# Fitting a minibinder to auxin-binding protein

The surface this binder covers on auxin-binding protein from Pseudomonadota is mostly a spread of strands, mixing small, nonpolar and charged residues. A glycine-rich stretch with a proline-bearing loop lies at one end, and a tryptophan at the other. The binder, a helical protein of 67 residues, lays its first and third helices across them.

Target sequence: MNSENMTVDVSPEQKSTWGNFVVRLDHGTDTLPLNKMHKCTIEIVDKEGNPVDGAMIMVDGGMPAHGHGLPTVPKVTKNLGSGKYLVEGIKFSMPGMWQLTFHIHVNDEKDVVIFNFKV

Starting binder: MSAYMARQLRRWYNFFSEDVGLSKRQSRKFDRIYRRYLRKARKLDPEKNFTKLLKEMAKDFQKVLKE

Here is the predicted structure of the unmutated complex.
């Protein structure tokens, strides 16, 4: 268990902070590009496992350990249906641990999910 | 505290507080929570625990919203 205190969770599936949503992130590739603009999809389901359409989603991120934000401004550009959203404009400008955060607003519910990546 | 960390704490505060019609009491609680987490973040090693700090702050804001 000691390594877990030093190891950041890099799972592509994460529960939102309050637990309203489970979010899965798919880069479409096994290897994250270094310093290259790319995209991913996210899938949002609620507590019952139903897809969440119509979410307002804001994207942010950076490198907490190095004090760097994202060099770009990623955004959801398409609602793909069935709880899936296209995120464009992602760029990891240097190797290391990055995070992406998705700020999710659906009706009256606000929640946030955090993903961590080793690039 | 790095500029990234400060920006994230502010953005999460803004996200949870905007467009929800906070009462005066809820607003004071939000300010207290934000100031508390700013103090914690200044003492934090940026290589450790920022994800955990953000999650804790979010839960504290969300508790206020559920009152």
């Amino acid at each position: 268990m000691n390594s877990e205190n030093m190891t950041v969770d890099v799972s592509p599936e994460q529960k939102s902070t309050w637990g309203n949503f489970v979010v899965r992130l798919d880069h479409g590739t096994d290897t994250l590009p270094l310093n290259k603009m790319h995209k991913c999809t996210i899938e949002i389901v609620d507590k019952e496992g139903n897809p969440v359409d119509g979410a307002m989603i804001m994207v942010d991120g950076g490198m907490p350990a190095h004090g760097h934000g994202l060099p770009t401004v990623p955004k959801v550009t398409k609602n793909l249906g069935s709880g899936k959203y296209l995120v464009e404009g992602i760029k990891f400008s240097m190797p290391g641990m990055w995070q992406l955060t998705f700020h999710i607003h659906v009706n009256d519910e606000k929640d946030v999910v955090i993903f961590n990546f080793k690039v | 505290m790095s500029a990234y960390m400060a920006r994230q704490l502010r953005r999460w505060y803004n996200f949870f507080s905007e467009d929800v019609g906070l009462s005066k009491r809820q607003s004071r609680k939000f300010d207290r929570i934000y100031r508390r987490y700013l103090r914690k973040a200044r003492k934090l090693d940026p290589e450790k625990n920022f994800t955990k700090l953000l999650k804790e702050m979010a839960k504290d804001f969300q508790k206020v919203l559920k009152e």

All structures and binding outcomes here come from computation, and none has been measured. Each mutant is built on the best design so far, the incumbent, and compared with it. Substitutions are always in the binder, and target residues are marked as such.

## 1. S2Q

S2Q, in the loop before helix 1, decreases predicted affinity. Serine only grazes target P64 and G67, whereas glutamine rests against G67 and hydrogen-bonds to its backbone. But binder P46 and F50 lose their contacts with target A65 and P64, and binder Q62 its bond to target T17. The longer side chain may gain its bond by unsettling helix 3. The starting design stays.

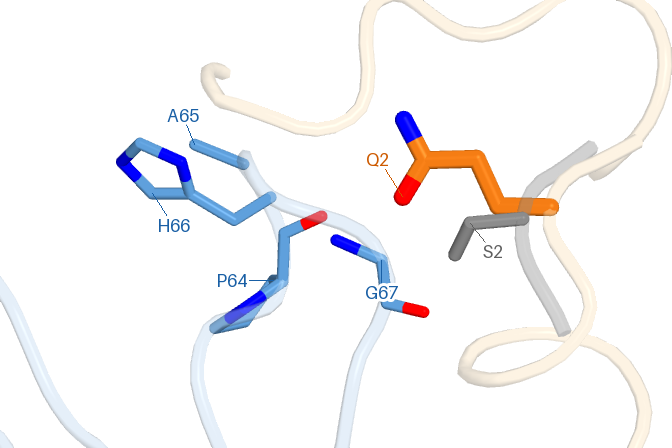
S2Q beside target P64 to G67, with the old side chain gray, the new one orange and target residues blue. The close-ups each come from a single predicted structure, whose polar contacts are dashed; the text follows the consensus of the predictions, so the two can differ.

## 2. S2N and R7H

With S2N and R7H together, predicted affinity increases. Asparagine, shorter than glutamine, hydrogen-bonds to the backbone of target P64 while lying against G67. In helix 1, histidine replaces arginine's salt bridge to target D60 with a hydrogen bond. The new backbone bond is a plausible benefit, though this mutant cannot separate the two substitutions. Both are carried forward.

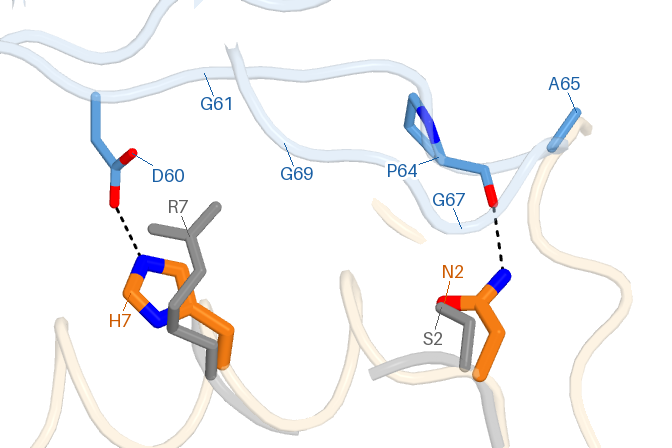
S2N and R7H with target D60, P64 and G67.

## 3. F15M, E18Q and K55E

Predicted affinity decreases for F15M, E18Q and K55E. Methionine in helix 1 keeps the backbone bond to target K110 but gives up the ring's contacts with target M58, H103 and I104. Q18, in the following loop, retains its own backbone bond to K110, while E55 in helix 3 loses touch with target I114. Thinner packing over the strands may be the cost, and none of the three is kept.

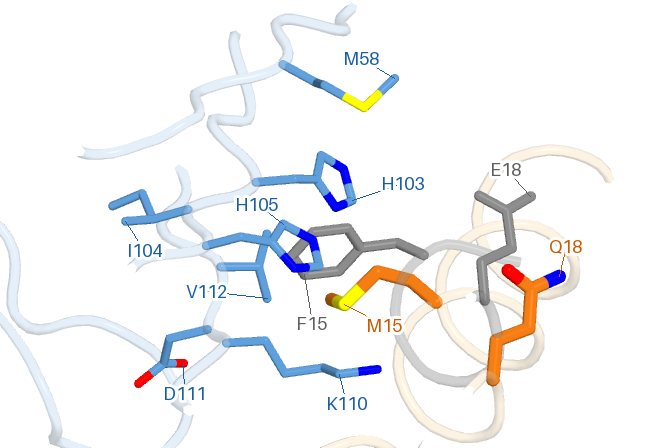
F15M and E18Q near target M58, H103, I104 and K110.

## 4. N2Y and F16E

N2Y with F16E decreases predicted affinity sharply. The complex cannot be modelled reliably, so there are no new contacts to read. The pair removes asparagine's bond to target P64 and puts a charge where a helix 1 ring lay against target K110 and V112. Either could be damaging, and both are discarded.

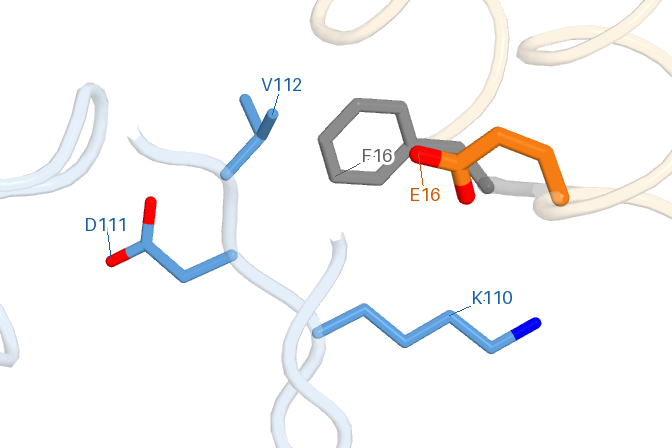
F16E with target K110, D111 and V112.

## 5. P46E, A58N and Q62M

The helix 3 substitutions P46E, A58N and Q62M bring a large decrease in predicted affinity. Glutamate loses proline's contact with target P64, while N58 still touches target T17. Methionine stays against target W18 but cannot reproduce glutamine's hydrogen bonds to target T17, D111 and the K110 backbone. Loosening both ends of the helix may explain the drop. The incumbent stands.

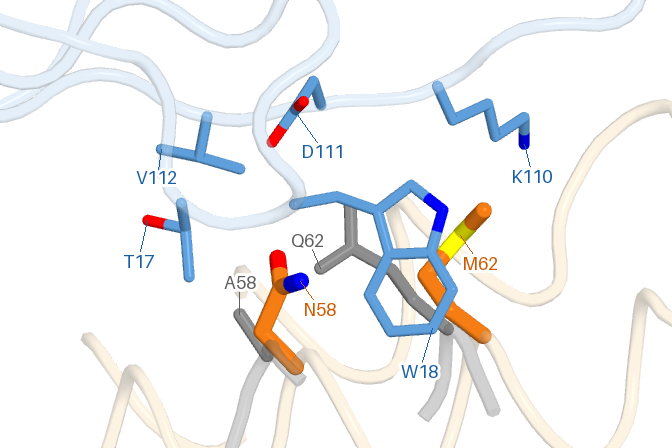
Q62M and A58N among target T17, W18, K110 and D111.

## 6. Q62K

Q62K alone increases predicted affinity. Lysine gives up glutamine's hydrogen bonds and instead bonds to the backbone of target W18, while still packing against that residue. Binder F16 now reaches W18 too, and binder R11 meets target H103, although binder W12 loses target T101 and H103. A better fit around the tryptophan may be what counts. K62 joins the incumbent.

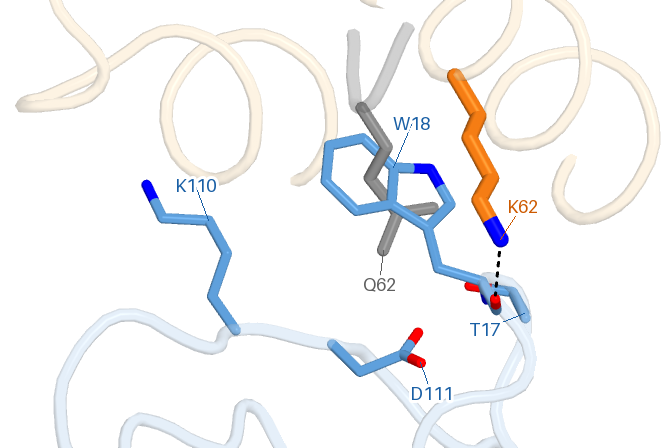
Q62K with target T17, W18, K110 and D111.

## 7. F50Y and K62Y

Combining F50Y with K62Y decreases predicted affinity. Y62 touches target W18 but makes no bond to its backbone. Near the other end of helix 3, Y50 loses phenylalanine's contact with target P64, as does binder P46. Either loss could matter, and neither tyrosine is retained.

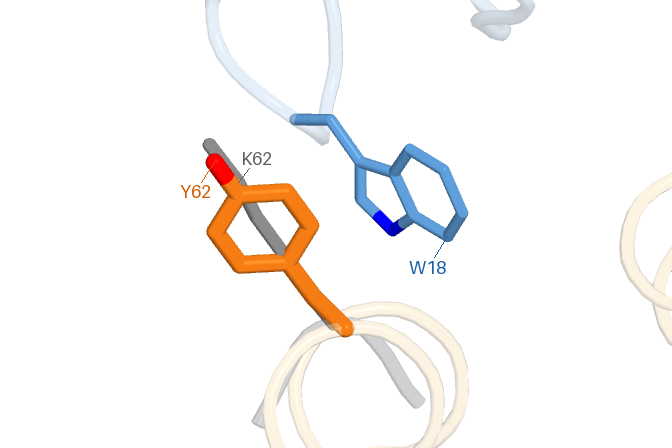
K62Y beside target W18.

## 8. H7R

Restoring arginine with H7R leaves predicted affinity about the same. The hydrogen bond to target D60 becomes a salt bridge again, so either polar partner seems to serve. This suggests that S2N supplied the gain in mutant 2. H7 stays.

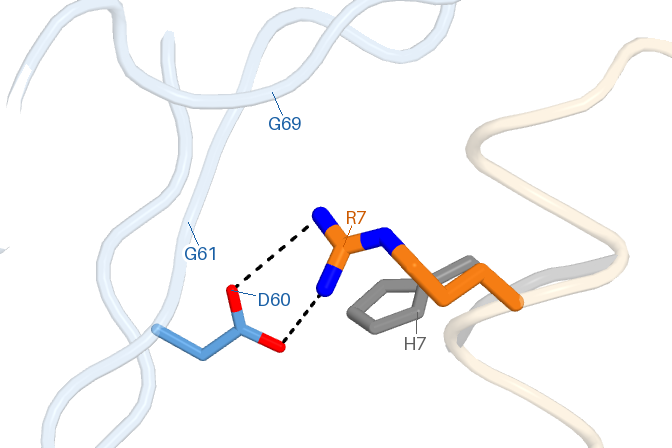
H7R with target D60, G61 and G69.

## 9. Y4F and E47R

Predicted affinity decreases when Y4F accompanies E47R. In helix 1, phenylalanine still covers the target from G61 to H68, where glycines let a flat ring approach the backbone. Without the hydroxyl, however, the bond to target Q99 is gone. R47 in helix 3 touches target A65 as glutamate did. The missing bond is a likely cost, but the charge reversal may contribute. Both are dropped.

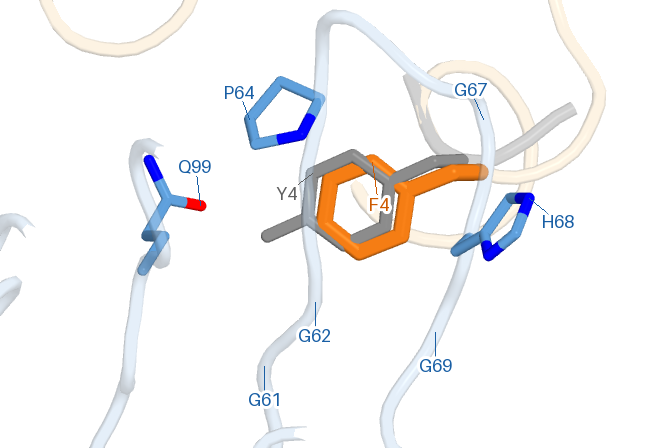
Y4F among target G61, G62, P64, G67, H68 and Q99.

## 10. S27K, R36K and K48L

S27K, R36K and K48L make little difference to predicted affinity. Positions 27 and 36, in helix 2, have no lasting contact with the target before or after. Position 48 in helix 3 only brushes target V8, whether lysine or leucine. The incumbent is unchanged.

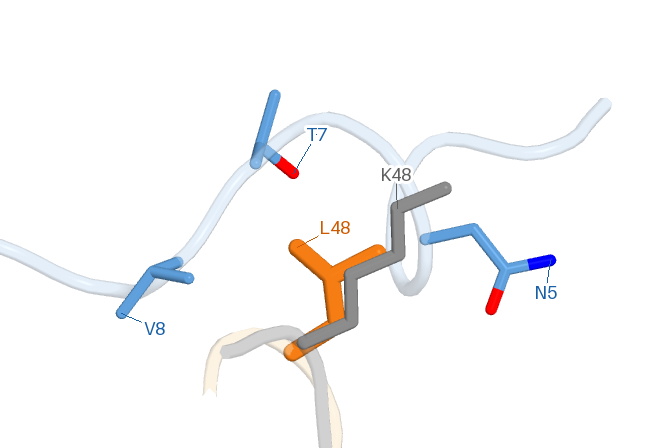
K48L near target N5, T7 and V8.

## 11. N49G, K52P and L65A

Predicted affinity increases with N49G, K52P and L65A, all in helix 3. G49 gains a faint contact with target M6, position 52 remains clear of the target, and alanine touches target W18 as leucine did. Binder A58 picks up target T17, while binder E47 leaves target A65.

These contacts do not explain the gain. Glycine and proline usually disrupt helices, so they may alter how this one sits. All three are carried forward.

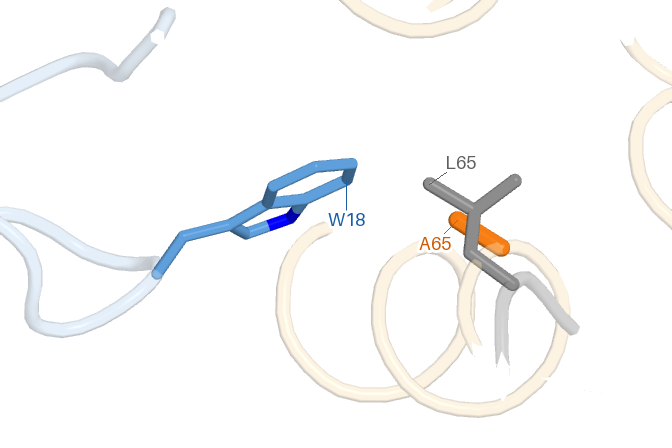
L65A beside target W18.

## 12. N2M, Y4S and F15H

Together, N2M, Y4S and F15H decrease predicted affinity. Methionine loses the bond to target P64. Serine bonds to the backbone of target H68 but abandons tyrosine's broad coverage and its bond to target Q99. Histidine adds bonds to the backbone of target I104 and D111, while binder H7 and Q8 lose theirs to target D60. The new bonds apparently cannot offset the losses, and the mutant is set aside.

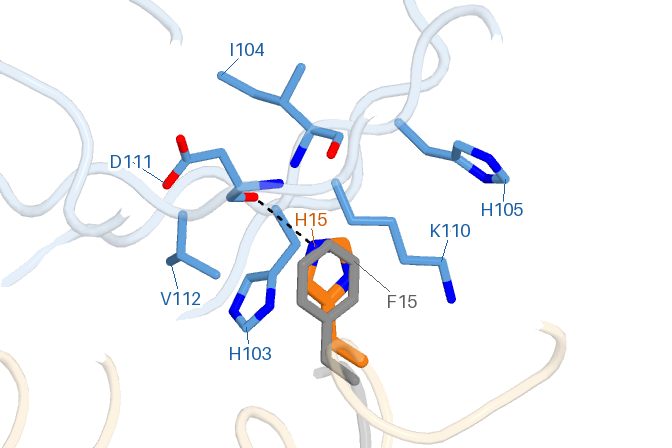
F15H with target H103, I104, K110 and D111.

## 13. E18S and F61Y

For E18S with F61Y, predicted affinity holds roughly steady. Serine preserves the bond to target K110, which uses the binder's backbone and so need not depend on glutamate. Position 61 in helix 3 only skims target W18 with either ring. Neither is adopted.

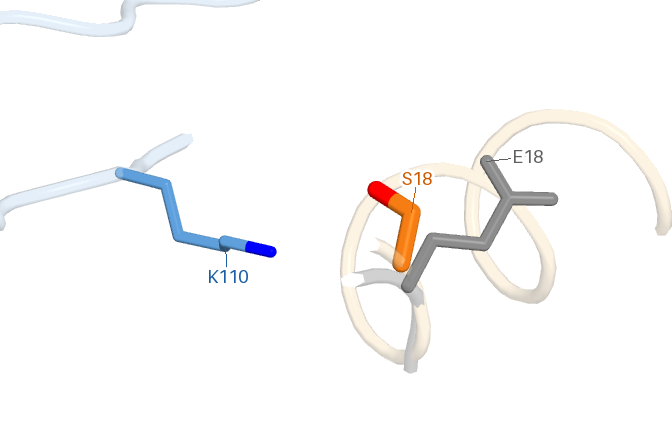
E18S beside target K110.

## 14. W12F and K59E

W12F and K59E leave predicted affinity essentially unchanged. The smaller ring in helix 1 still covers target V112 and I114, exchanging target T17 for H103, so phenylalanine seems sufficient for this nonpolar patch. Position 59 in helix 3 hardly meets target T17 with either charge. The incumbent stays.

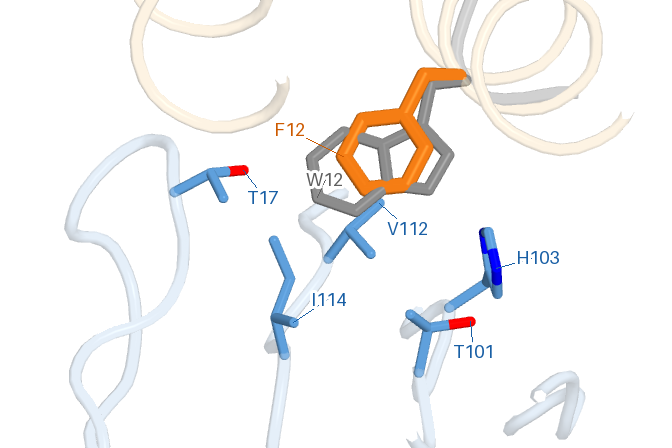
W12F with target T17, H103, V112 and I114.

## 15. P46D, E47R and F50Q

A decrease in predicted affinity follows P46D, E47R and F50Q. D46 only grazes target P64, Q50 has no stable contact, and R47 trades target M97 for a slight touch on A65. Polar replacements probably suit the target's proline less well than the two nonpolar rings did. None is kept.

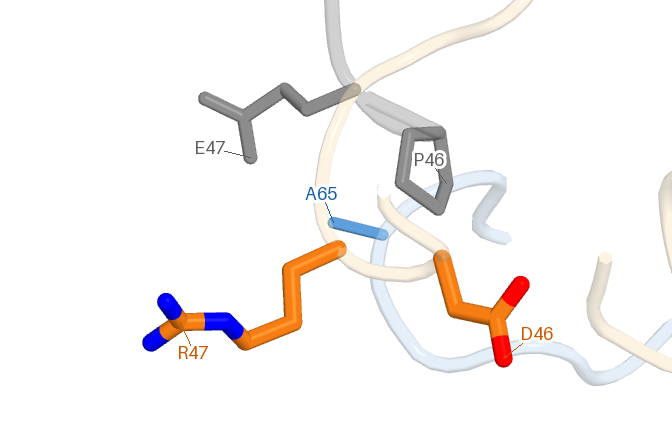
E47R and P46D near target A65, with the old binder laid onto the new pose.

## 16. K62Q

The reversal K62Q produces no clear change in predicted affinity. Glutamine now packs against target W18 and bonds to its backbone just as lysine does, which it did not do before mutant 6. That arrangement may matter more than the positive charge. K62 remains.

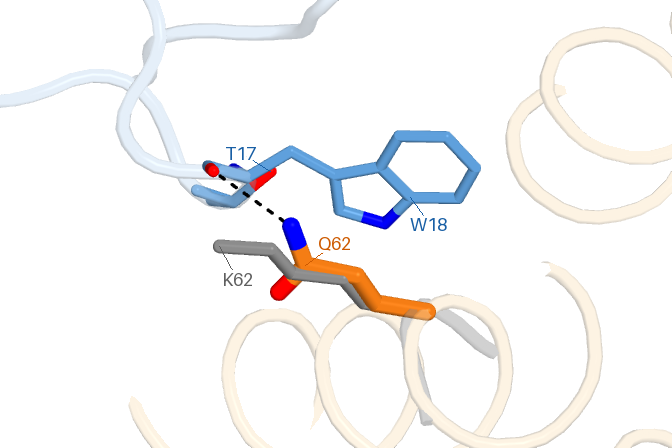
K62Q with target T17 and W18.

## 17. F15W

With F15W, predicted affinity is about level. Tryptophan keeps the contacts with target H103, H105, K110 and V112, reaches target M56 and I104, and bonds to the backbone of target D111. The site evidently has room for a larger ring without rewarding it, so F15 stays.

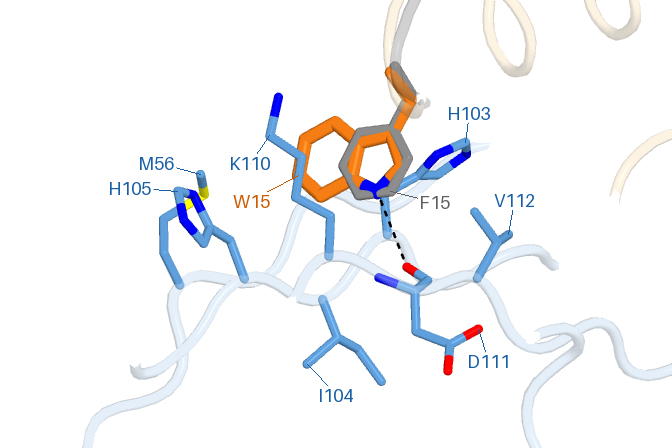
F15W among target M56, H103, I104, H105, K110, D111 and V112.

## 18. N2I and F15Y

Pairing N2I with F15Y decreases predicted affinity. Isoleucine lies against target P64, A65 and G67, but its side chain cannot hydrogen-bond, and binder Y4 loses a backbone bond to G67. Y15 gains a bond to the backbone of target I104 and leaves target H105. Losing asparagine is a plausible cause, though not an isolated one. Both are dropped.

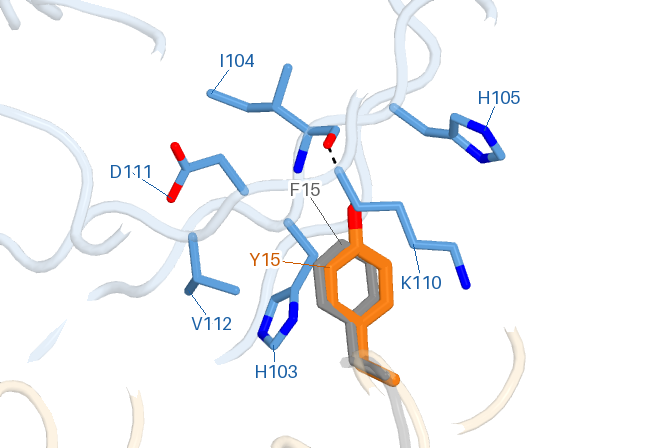
F15Y with target H103, I104, H105 and K110.

## 19. A3P

A3P has no appreciable effect on predicted affinity. Both residues make only glancing contact with target G67, and proline is often tolerated in the first turn of a helix. A3 is retained.

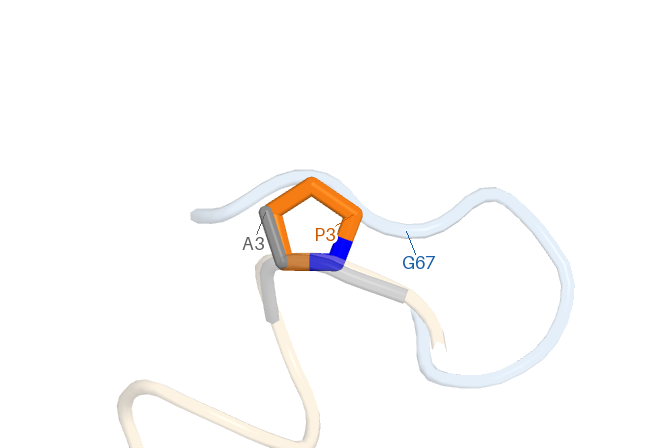
A3P beside target G67.

## What this target wants

The best design overall is mutant 11, carrying S2N, R7H, N49G, K52P, Q62K and L65A. Its predicted affinity is far higher than the starting design's, and its interface is modelled with confidence.

Final binder: MNAYMAHQLRRWYNFFSEDVGLSKRQSRKFDRIYRRYLRKARKLDPEKGFTPLLKEMAKDFKKVAKE

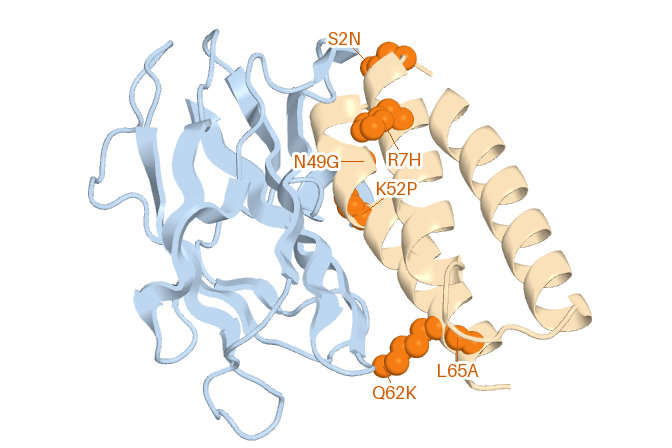
The final complex, with the target pale blue, the binder pale orange and side chains that differ from the start as orange spheres.

At the target's glycine-rich end, the predictions favor asparagine at binder position 2, bonding to the P64 backbone, and tyrosine at 4, covering the glycines and reaching Q99. Binder P46 and F50 supply nonpolar contact with target P64. Target D60 takes polar partners: histidine or arginine at 7, alongside binder Q8 and R11.

Over the strands around target H103, K110, V112 and I114, the predictions favor aromatic rings: phenylalanine or tryptophan at 12 and 15, and phenylalanine at 16. Position 62 suits a long polar side chain that packs against target W18 and bonds to its backbone, as lysine and glutamine both can in the final setting. G49, P52 and A65 help as a group, for unclear reasons.

The predictions argue against glutamine at 2. More tentatively, since these were changed only in combination, they disfavor bulky nonpolar residues at 2, removing the hydroxyl or ring at 4, a charge at 16 or 46, arginine at 47, polar groups at 50, and methionine or tyrosine at 62. An extra hydrogen bond is no guarantee of higher predicted affinity, especially when existing contacts are lost along the way.